# Side-chain chemistry at an antibody interface with a PqqD family protein

A binder must pair the polar groups it covers while fitting closely around the nonpolar ones. The site considered here, on a PqqD family protein from Thiotrichaceae, mixes the two: its strands carry hydrophobic and charged side chains close together, with a short loop and a helix alongside. The binder is an antibody Fv.

Target sequence: MVKPTTRSPLKKEDIVLRDIGDETVLYNPQTKAIHVLNKTSSMVWESCDGKHSLEMIEKKIRDKFEVSSAQDVKEDIIESLNKFSELGLINQ

Starting design: VH: QVQLVQSGAEVKETGESLNISCKVSGNFSSYNIPSWVRQMPGNGLEWMGRIISNLDLLNYRPSFQGHVTISADKSTSTAYLQWRSLKASDTAMYYCAREDSIELSPGWFLFFPAIWGQGTMVTVSS VL: EIVMTQSPLTLPVTPGAPASISCRSSQSFLILFGYSLLDWYLQKPGQSPQLLIYLASNRASGVPDRFSGSGSGTDFTLKISRVEAEDVGVYYCMQDLYNADFGQGTRLEIK

Co-folded model of the target and the binder:
Amino acid sequence: MVKPTTRSPLKKEDIVLRDIGDETVLYNPQTKAIHVLNKTSSMVWESCDGKHSLEMIEKKIRDKFEVSSAQDVKEDIIESLNKFSELGLINQ
Amino acid sequence: QVQLVQSGAEVKETGESLNISCKVSGNFSSYNIPSWVRQMPGNGLEWMGRIISNLDLLNYRPSFQGHVTISADKSTSTAYLQWRSLKASDTAMYYCAREDSIELSPGWFLFFPAIWGQGTMVTVSS
Amino acid sequence: EIVMTQSPLTLPVTPGAPASISCRSSQSFLILFGYSLLDWYLQKPGQSPQLLIYLASNRASGVPDRFSGSGSGTDFTLKISRVEAEDVGVYYCMQDLYNADFGQGTRLEIK
């Protein structure tokens, strides 16, 4: 049972982001877990500042990669946000 | 076969510095997360802190922060526990432990202290 | 800091009998999907601690199947179905989150 992301997703305060070689990882000290991100989920994560709506995140990704297919990008963003919510990485 | 080999027993005086080591021997995983655990004479186990070497992240139990320094040298696969100024209450057995990992789902890793060193006895006289 | 309370503190057991050790936390430390970062260790006389159980119920490699762990939230149990002489030592539970906390230990003795 996944609630829709609120208007503007916000990272939990103590999640640590690190780049290790070609990988981007999040460390969650509250769960002692490492989460490995792909390029799309990394950009989504950087936009979880409480100031970007889903539409704003989508525009940001489209501008960066010059992507014209609307449905695939939006679905990828929703999947990333759902994953972050399920993993307790963003505020509800 | 992975083993953790710690440096030998130490007899020191109050106010002296000390550096004890814990070396991984054998093949080890991509993540190296040494932890240090103290056991005072006749007492139980007390977690002191860990370093996540790949991420350069340190966690200390607050009571030890500022009193000890945890570090690691990736090139020699060695973790360190250091005091600048020993106290008599530092008399204890010190264990290092290496965390292993499990991938619960793609990209999601948890860690747990799986392999322990033999311990380093530190005796501090006043 | 989470206080981990073990009971009993001393557990005399007849060889071949079952044993049960309780570990309770001062607060829940559940993470996602119902996991608890709760480990069990055995420290045999004169030895380093050795891991028995991780994630509340998973046996570590090489640990006999007579050892089992259960529980979630705040209430955890380690069971030994048939105690053997080699099981003598001090058993510790530990919550394994960002400031790991050990229980005070349970000394298992053969009577």

All structures and effects on binding described here come from computational prediction, not from experiment. Residues are numbered sequentially along each chain. Each design is compared with the parent sequence, meaning the best one found up to that point.

## 1. Heavy-chain position 31

Mutating Y to P at heavy-chain position 31 lowers predicted affinity. In the parent sequence, this CDR-H1 tyrosine rests against target I34. With proline, no reliable bound arrangement emerges, so the new contacts are unknown. Proline's short reach and constrained backbone are both plausible causes. The tyrosine stays.

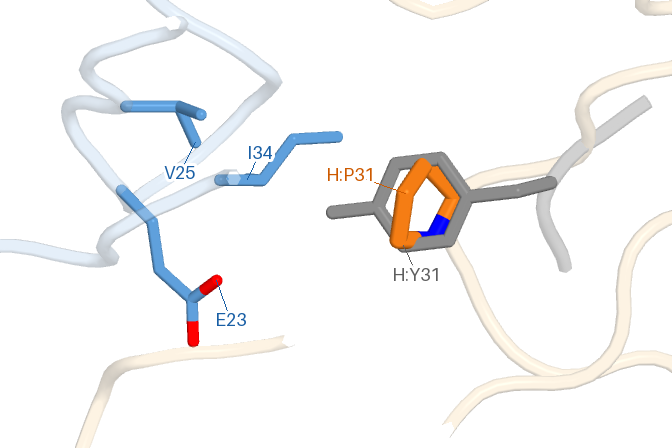
Heavy-chain Y to P at position 31 near target E23, V25 and I34, with the old side chain gray, the new one orange and target residues blue. Only one of the repeated predictions is pictured each time, with dashes for its possible hydrogen bonds; the text goes by what most predictions agree on, which may be fewer bonds.

## 2. Heavy-chain position 30 and light-chain position 98

Once S to K at heavy-chain position 30 and Y to H at light-chain position 98 are made, the binder is expected to grip the target far more tightly. The CDR-H1 serine has no persistent contact, whereas the longer, positive lysine forms a salt bridge with target E23. In CDR-L3, the tyrosine lies against target P29 and Q30, while histidine only grazes P29. The new charge pair is an attractive explanation, but this design cannot apportion the gain. Both mutations enter the parent sequence.

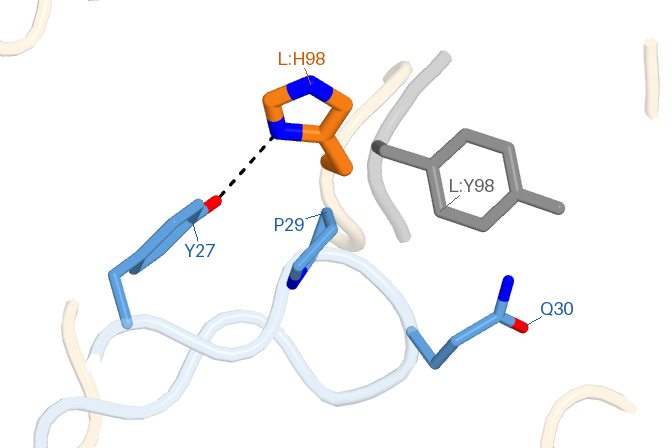
Light-chain Y to H at position 98, with target Y27, P29 and Q30.

## 3. Light-chain position 32

For L to F at light-chain position 32, the computed affinity shows a decline from the parent sequence. Both side chains meet target T31 and L87 from CDR-L1, so the contacts do not explain the loss. A rigid ring may fit between the target's loop and helix less comfortably than leucine, which is retained.

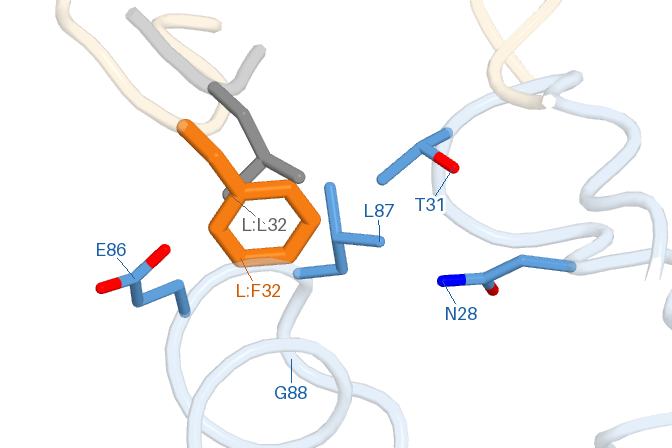
Light-chain L to F at position 32, with target T31, L87 and neighbouring residues.

## 4. Heavy-chain position 109

According to the prediction, F to P at heavy-chain position 109 makes the binder much worse at holding the target. This CDR-H3 phenylalanine covers target V36 and forms a backbone-to-backbone hydrogen bond with target I34. The proline variant cannot be placed with confidence. Lacking an amide hydrogen as well as an aromatic ring, proline probably suits neither strand pairing nor this hydrophobic contact. The mutation is discarded.

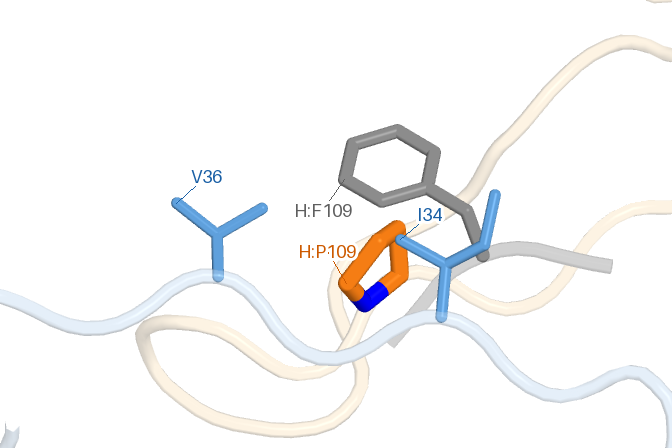
Heavy-chain F to P at position 109, with target I34 and V36.

## 5. Light-chain position 33

Mutating F to Y at light-chain position 33 raises predicted affinity. The CDR-L1 phenylalanine brushes target E86 and L87, and tyrosine brushes only E86. A hydroxyl may suit this acidic edge of the helix, but no new hydrogen bond appears and the contacts leave the gain unexplained. Tyrosine is carried forward.

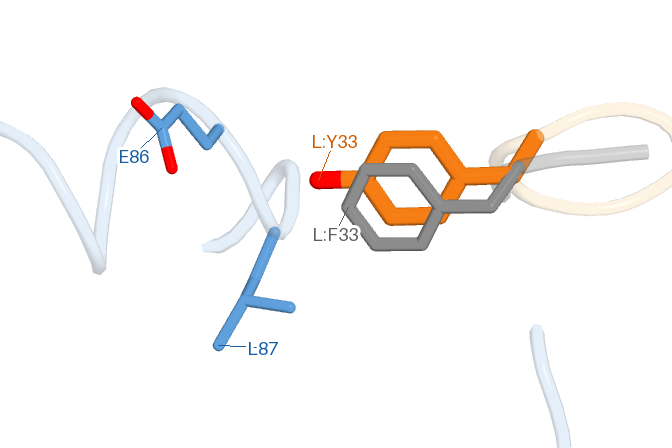
Light-chain F to Y at position 33, with target E86 and L87.

## 6. Heavy-chain position 55

With L to Q at heavy-chain position 55, the binder is expected to grip the target far more loosely. This CDR-H2 leucine nestles among target R18, I20, Y27 and I34, and also makes a backbone hydrogen bond to R18. Glutamine yields no trustworthy model of the complex. It is similar in size, so the likely difficulty is placing a polar amide on a largely nonpolar patch. Leucine remains.

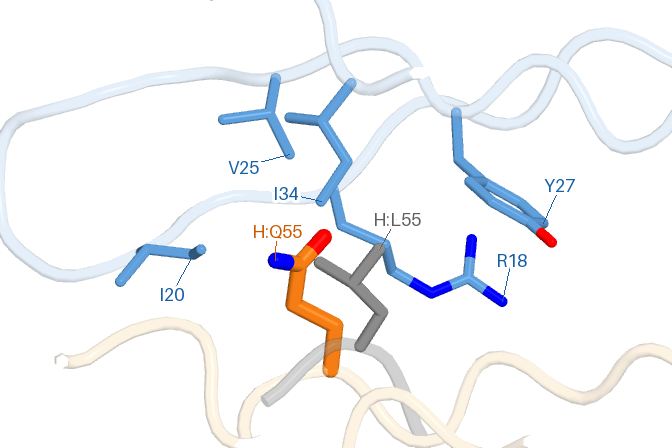
Heavy-chain L to Q at position 55, with target R18, I20, V25, Y27 and I34.

## 7. Light-chain position 96

For D to Y at light-chain position 96, the computed affinity falls steeply. The CDR-L3 aspartate forms a salt bridge and a backbone hydrogen bond with target K32. Tyrosine keeps the hydrogen bond and leans on the lysine, but cannot balance its charge.

The interface also rearranges. Heavy-chain E99 loses its own salt bridge to K32, and heavy-chain L55 and L57 release target Y27 and V16, respectively. Heavy-chain W47 and R50 now meet K32, and light-chain H98 pairs with the backbone of target Q30. These additions apparently cannot replace the lost charge pairing, and aspartate is kept.

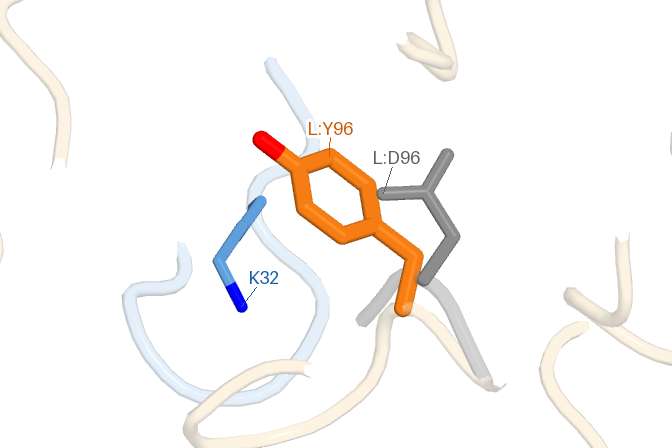
Light-chain D to Y at position 96 beside target K32, with the old binder laid onto the new pose.

## 8. Heavy-chain position 107 and light-chain position 33

According to the prediction, G to I at heavy-chain position 107 together with Y to F at light-chain position 33 leaves the binder much worse at holding the target. The CDR-H3 glycine hydrogen-bonds to the backbone of target V36. Isoleucine loses that bond and only skims target I34, H35, V36, K83 and L87, perhaps because its branched side chain prevents close approach. Light-chain position 33 still grazes target E86, but its mutation undoes the gain of design 5, so isoleucine cannot take all the blame. Neither mutation is adopted.

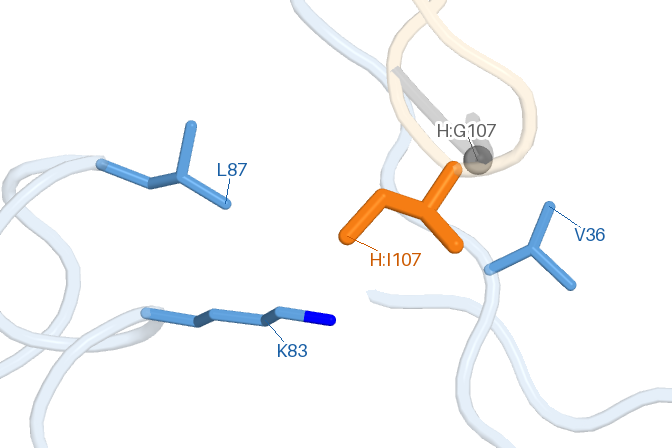
Heavy-chain G to I at position 107, with target V36, K83 and L87.

## 9. Heavy-chain position 57

Mutating L to I at heavy-chain position 57 leaves predicted affinity about the same. Both isomers sit against target V16 and Y27 from CDR-H2, and elsewhere heavy-chain R50 gains contact with target K32. This patch seems indifferent to where the aliphatic side chain branches. The parent sequence keeps leucine.

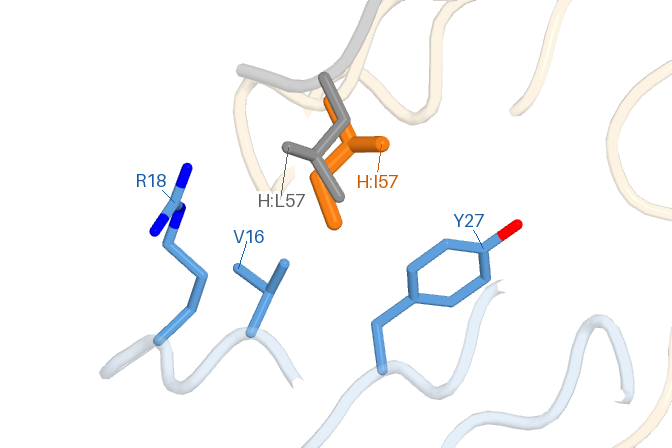
Heavy-chain L to I at position 57, with target V16, R18 and Y27.

## 10. Heavy-chain position 108

Once W to I is made at heavy-chain position 108, the binder is expected to grip the target more tightly. Isoleucine preserves the contacts that this CDR-H3 tryptophan makes with target H35 and L87. Nearby, light-chain L32 takes over contact with target T31 from light-chain L97. A smaller hydrophobic side chain may cover the same spot while letting neighbouring loops settle better. Isoleucine joins the parent sequence.

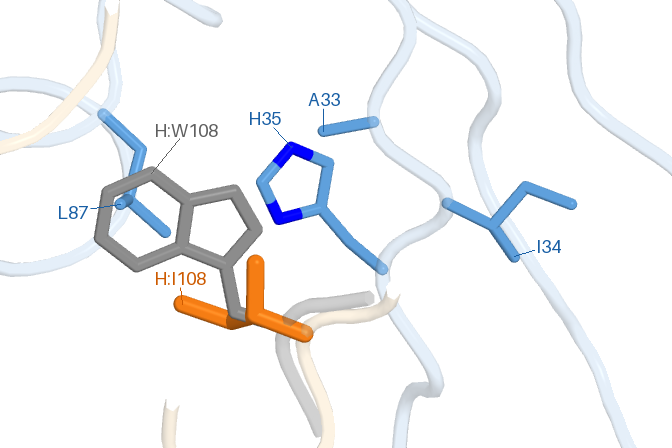
Heavy-chain W to I at position 108, with target A33, I34, H35 and L87.

## 11. Light-chain positions 33 and 37

For Y to N at light-chain position 33 with L to D at light-chain position 37, the computed affinity drops sharply. Asparagine gives up the tyrosine's glancing contacts with target K83, E86 and L87. Aspartate replaces leucine's nonpolar contact with target K32 by a salt bridge.

Meanwhile, light-chain D96 loses its backbone hydrogen bond to K32, and light-chain H98 loses the hydrogen bond it makes to target Y27 in the parent sequence. Since K32 already has acidic partners, another may cost more in desolvation and repulsion than it returns, although the asparagine could also be responsible. Both mutations are dropped.

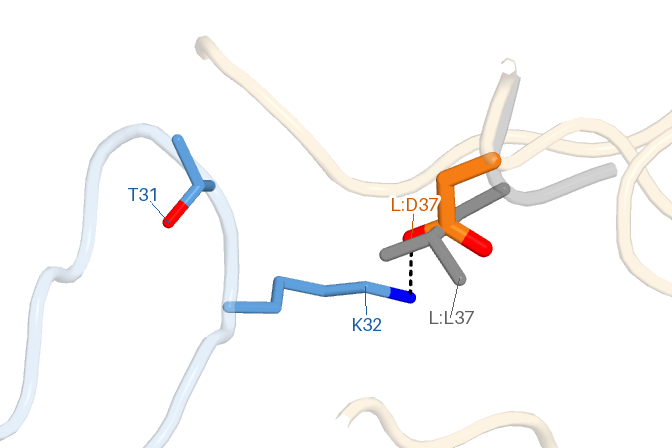
Light-chain L to D at position 37, with target T31 and K32.

## 12. Heavy-chain position 50

According to the prediction, R to H at heavy-chain position 50 makes the binder far worse at holding the target. This CDR-H2 arginine holds a positive charge close to target K32, an apparent liability. Histidine touches K32 and hydrogen-bonds to target Y27. However, heavy-chain E99 loses its salt bridge to K32, heavy-chain F111 loses its backbone hydrogen bond to that lysine, and light-chain L32 leaves target T31. The arginine may organise the groups around K32, outweighing any repulsion. It is retained.

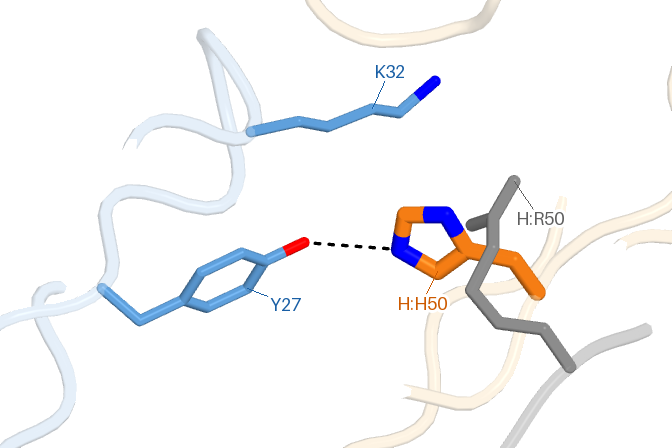
Heavy-chain R to H at position 50, with target Y27 and K32.

## 13. Heavy-chain positions 31 and 111

Mutating Y to M at heavy-chain position 31 and F to D at heavy-chain position 111 greatly lowers predicted affinity. Methionine keeps the contact with target I34 and reaches target I20, which heavy-chain L55 now leaves. In CDR-H3, phenylalanine lies against target K32 and I34 and makes a backbone hydrogen bond to K32. Aspartate loses that bond, hardly reaches either residue and forms no salt bridge. Light-chain H98 also loses its bond to target Y27. Replacing nonpolar cover with a charge is the likelier cause, but neither mutation is tested alone, and neither is kept.

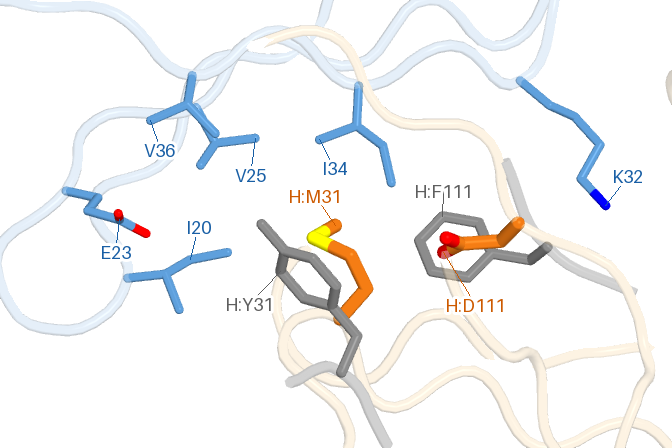
Heavy-chain Y to M at position 31 and F to D at position 111, with target I20, K32, I34 and neighbouring residues.

## 14. Light-chain positions 33 and 98

With Y to T at light-chain position 33 and H to Y at light-chain position 98, the binder is expected to grip the target more loosely. Threonine, like asparagine earlier, has no lasting contact with the target helix. At position 98, histidine touches target Y27 and P29 and hydrogen-bonds to Y27, whereas tyrosine keeps only the P29 contact. Either loss could matter, and the parent sequence stands.

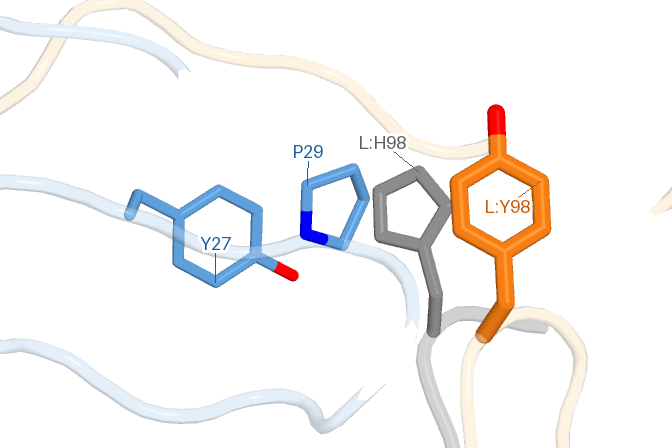
Light-chain H to Y at position 98, with target Y27 and P29.

## 15. Light-chain position 97

For L to D at light-chain position 97, the computed affinity declines. This CDR-L3 leucine lightly touches target Q30, T31 and K32. Aspartate skims Q30 and K32 without forming a salt bridge, and light-chain L32 loses contact with T31. An unpaired carboxylate beside light-chain D96 plausibly carries a cost with little return. Leucine is kept.

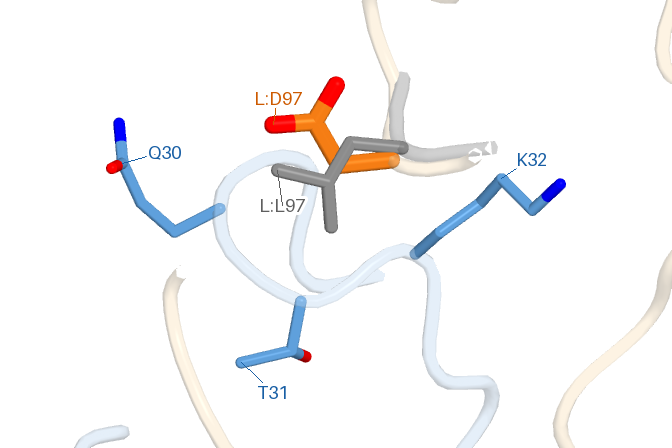
Light-chain L to D at position 97, with target Q30, T31 and K32.

## What the target wants from a binder

Design 10 is the best overall, with a confidently modelled interface and far better predicted binding than the starting design. It carries heavy-chain K30 and I108 and light-chain Y33 and H98.

Final design: VH: QVQLVQSGAEVKETGESLNISCKVSGNFSKYNIPSWVRQMPGNGLEWMGRIISNLDLLNYRPSFQGHVTISADKSTSTAYLQWRSLKASDTAMYYCAREDSIELSPGIFLFFPAIWGQGTMVTVSS VL: EIVMTQSPLTLPVTPGAPASISCRSSQSFLILYGYSLLDWYLQKPGQSPQLLIYLASNRASGVPDRFSGSGSGTDFTLKISRVEAEDVGVYYCMQDLHNADFGQGTRLEIK

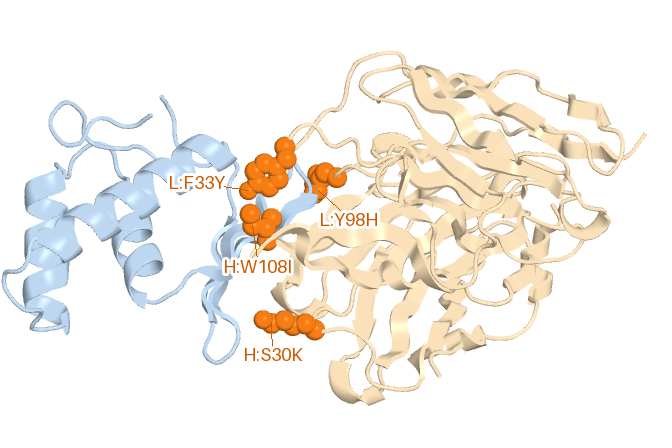
The whole final complex, with the target pale blue, the binder pale orange and side chains that differ from the start as orange spheres.

The predictions favor an intact network around target K32: salt bridges from heavy-chain E99 and light-chain D96, nonpolar cover from heavy-chain F111 and light-chain L37, and heavy-chain R50 nearby despite its charge. They also favor backbone hydrogen bonds from heavy-chain G107, F109 and F111 to the target strand running from K32 to V36.

Hydrophobic side chains suit the rest of the strand surface, with Y at heavy-chain position 31, L at 55 and either L or I at 57. Against target L87, the predictions prefer aliphatic residues to aromatic ones at heavy-chain position 108 and light-chain position 32. At the margins, they favor light-chain Y33 near target E86 and, as a pair, heavy-chain K30 facing target E23 with light-chain H98 facing target Y27.

The changes they disfavor are proline at heavy-chain positions 31 and 109, a polar side chain at heavy-chain position 55 and, less certainly, bulk at heavy-chain position 107. They also argue against further acids around target K32, since every design that adds one is predicted to bind less well.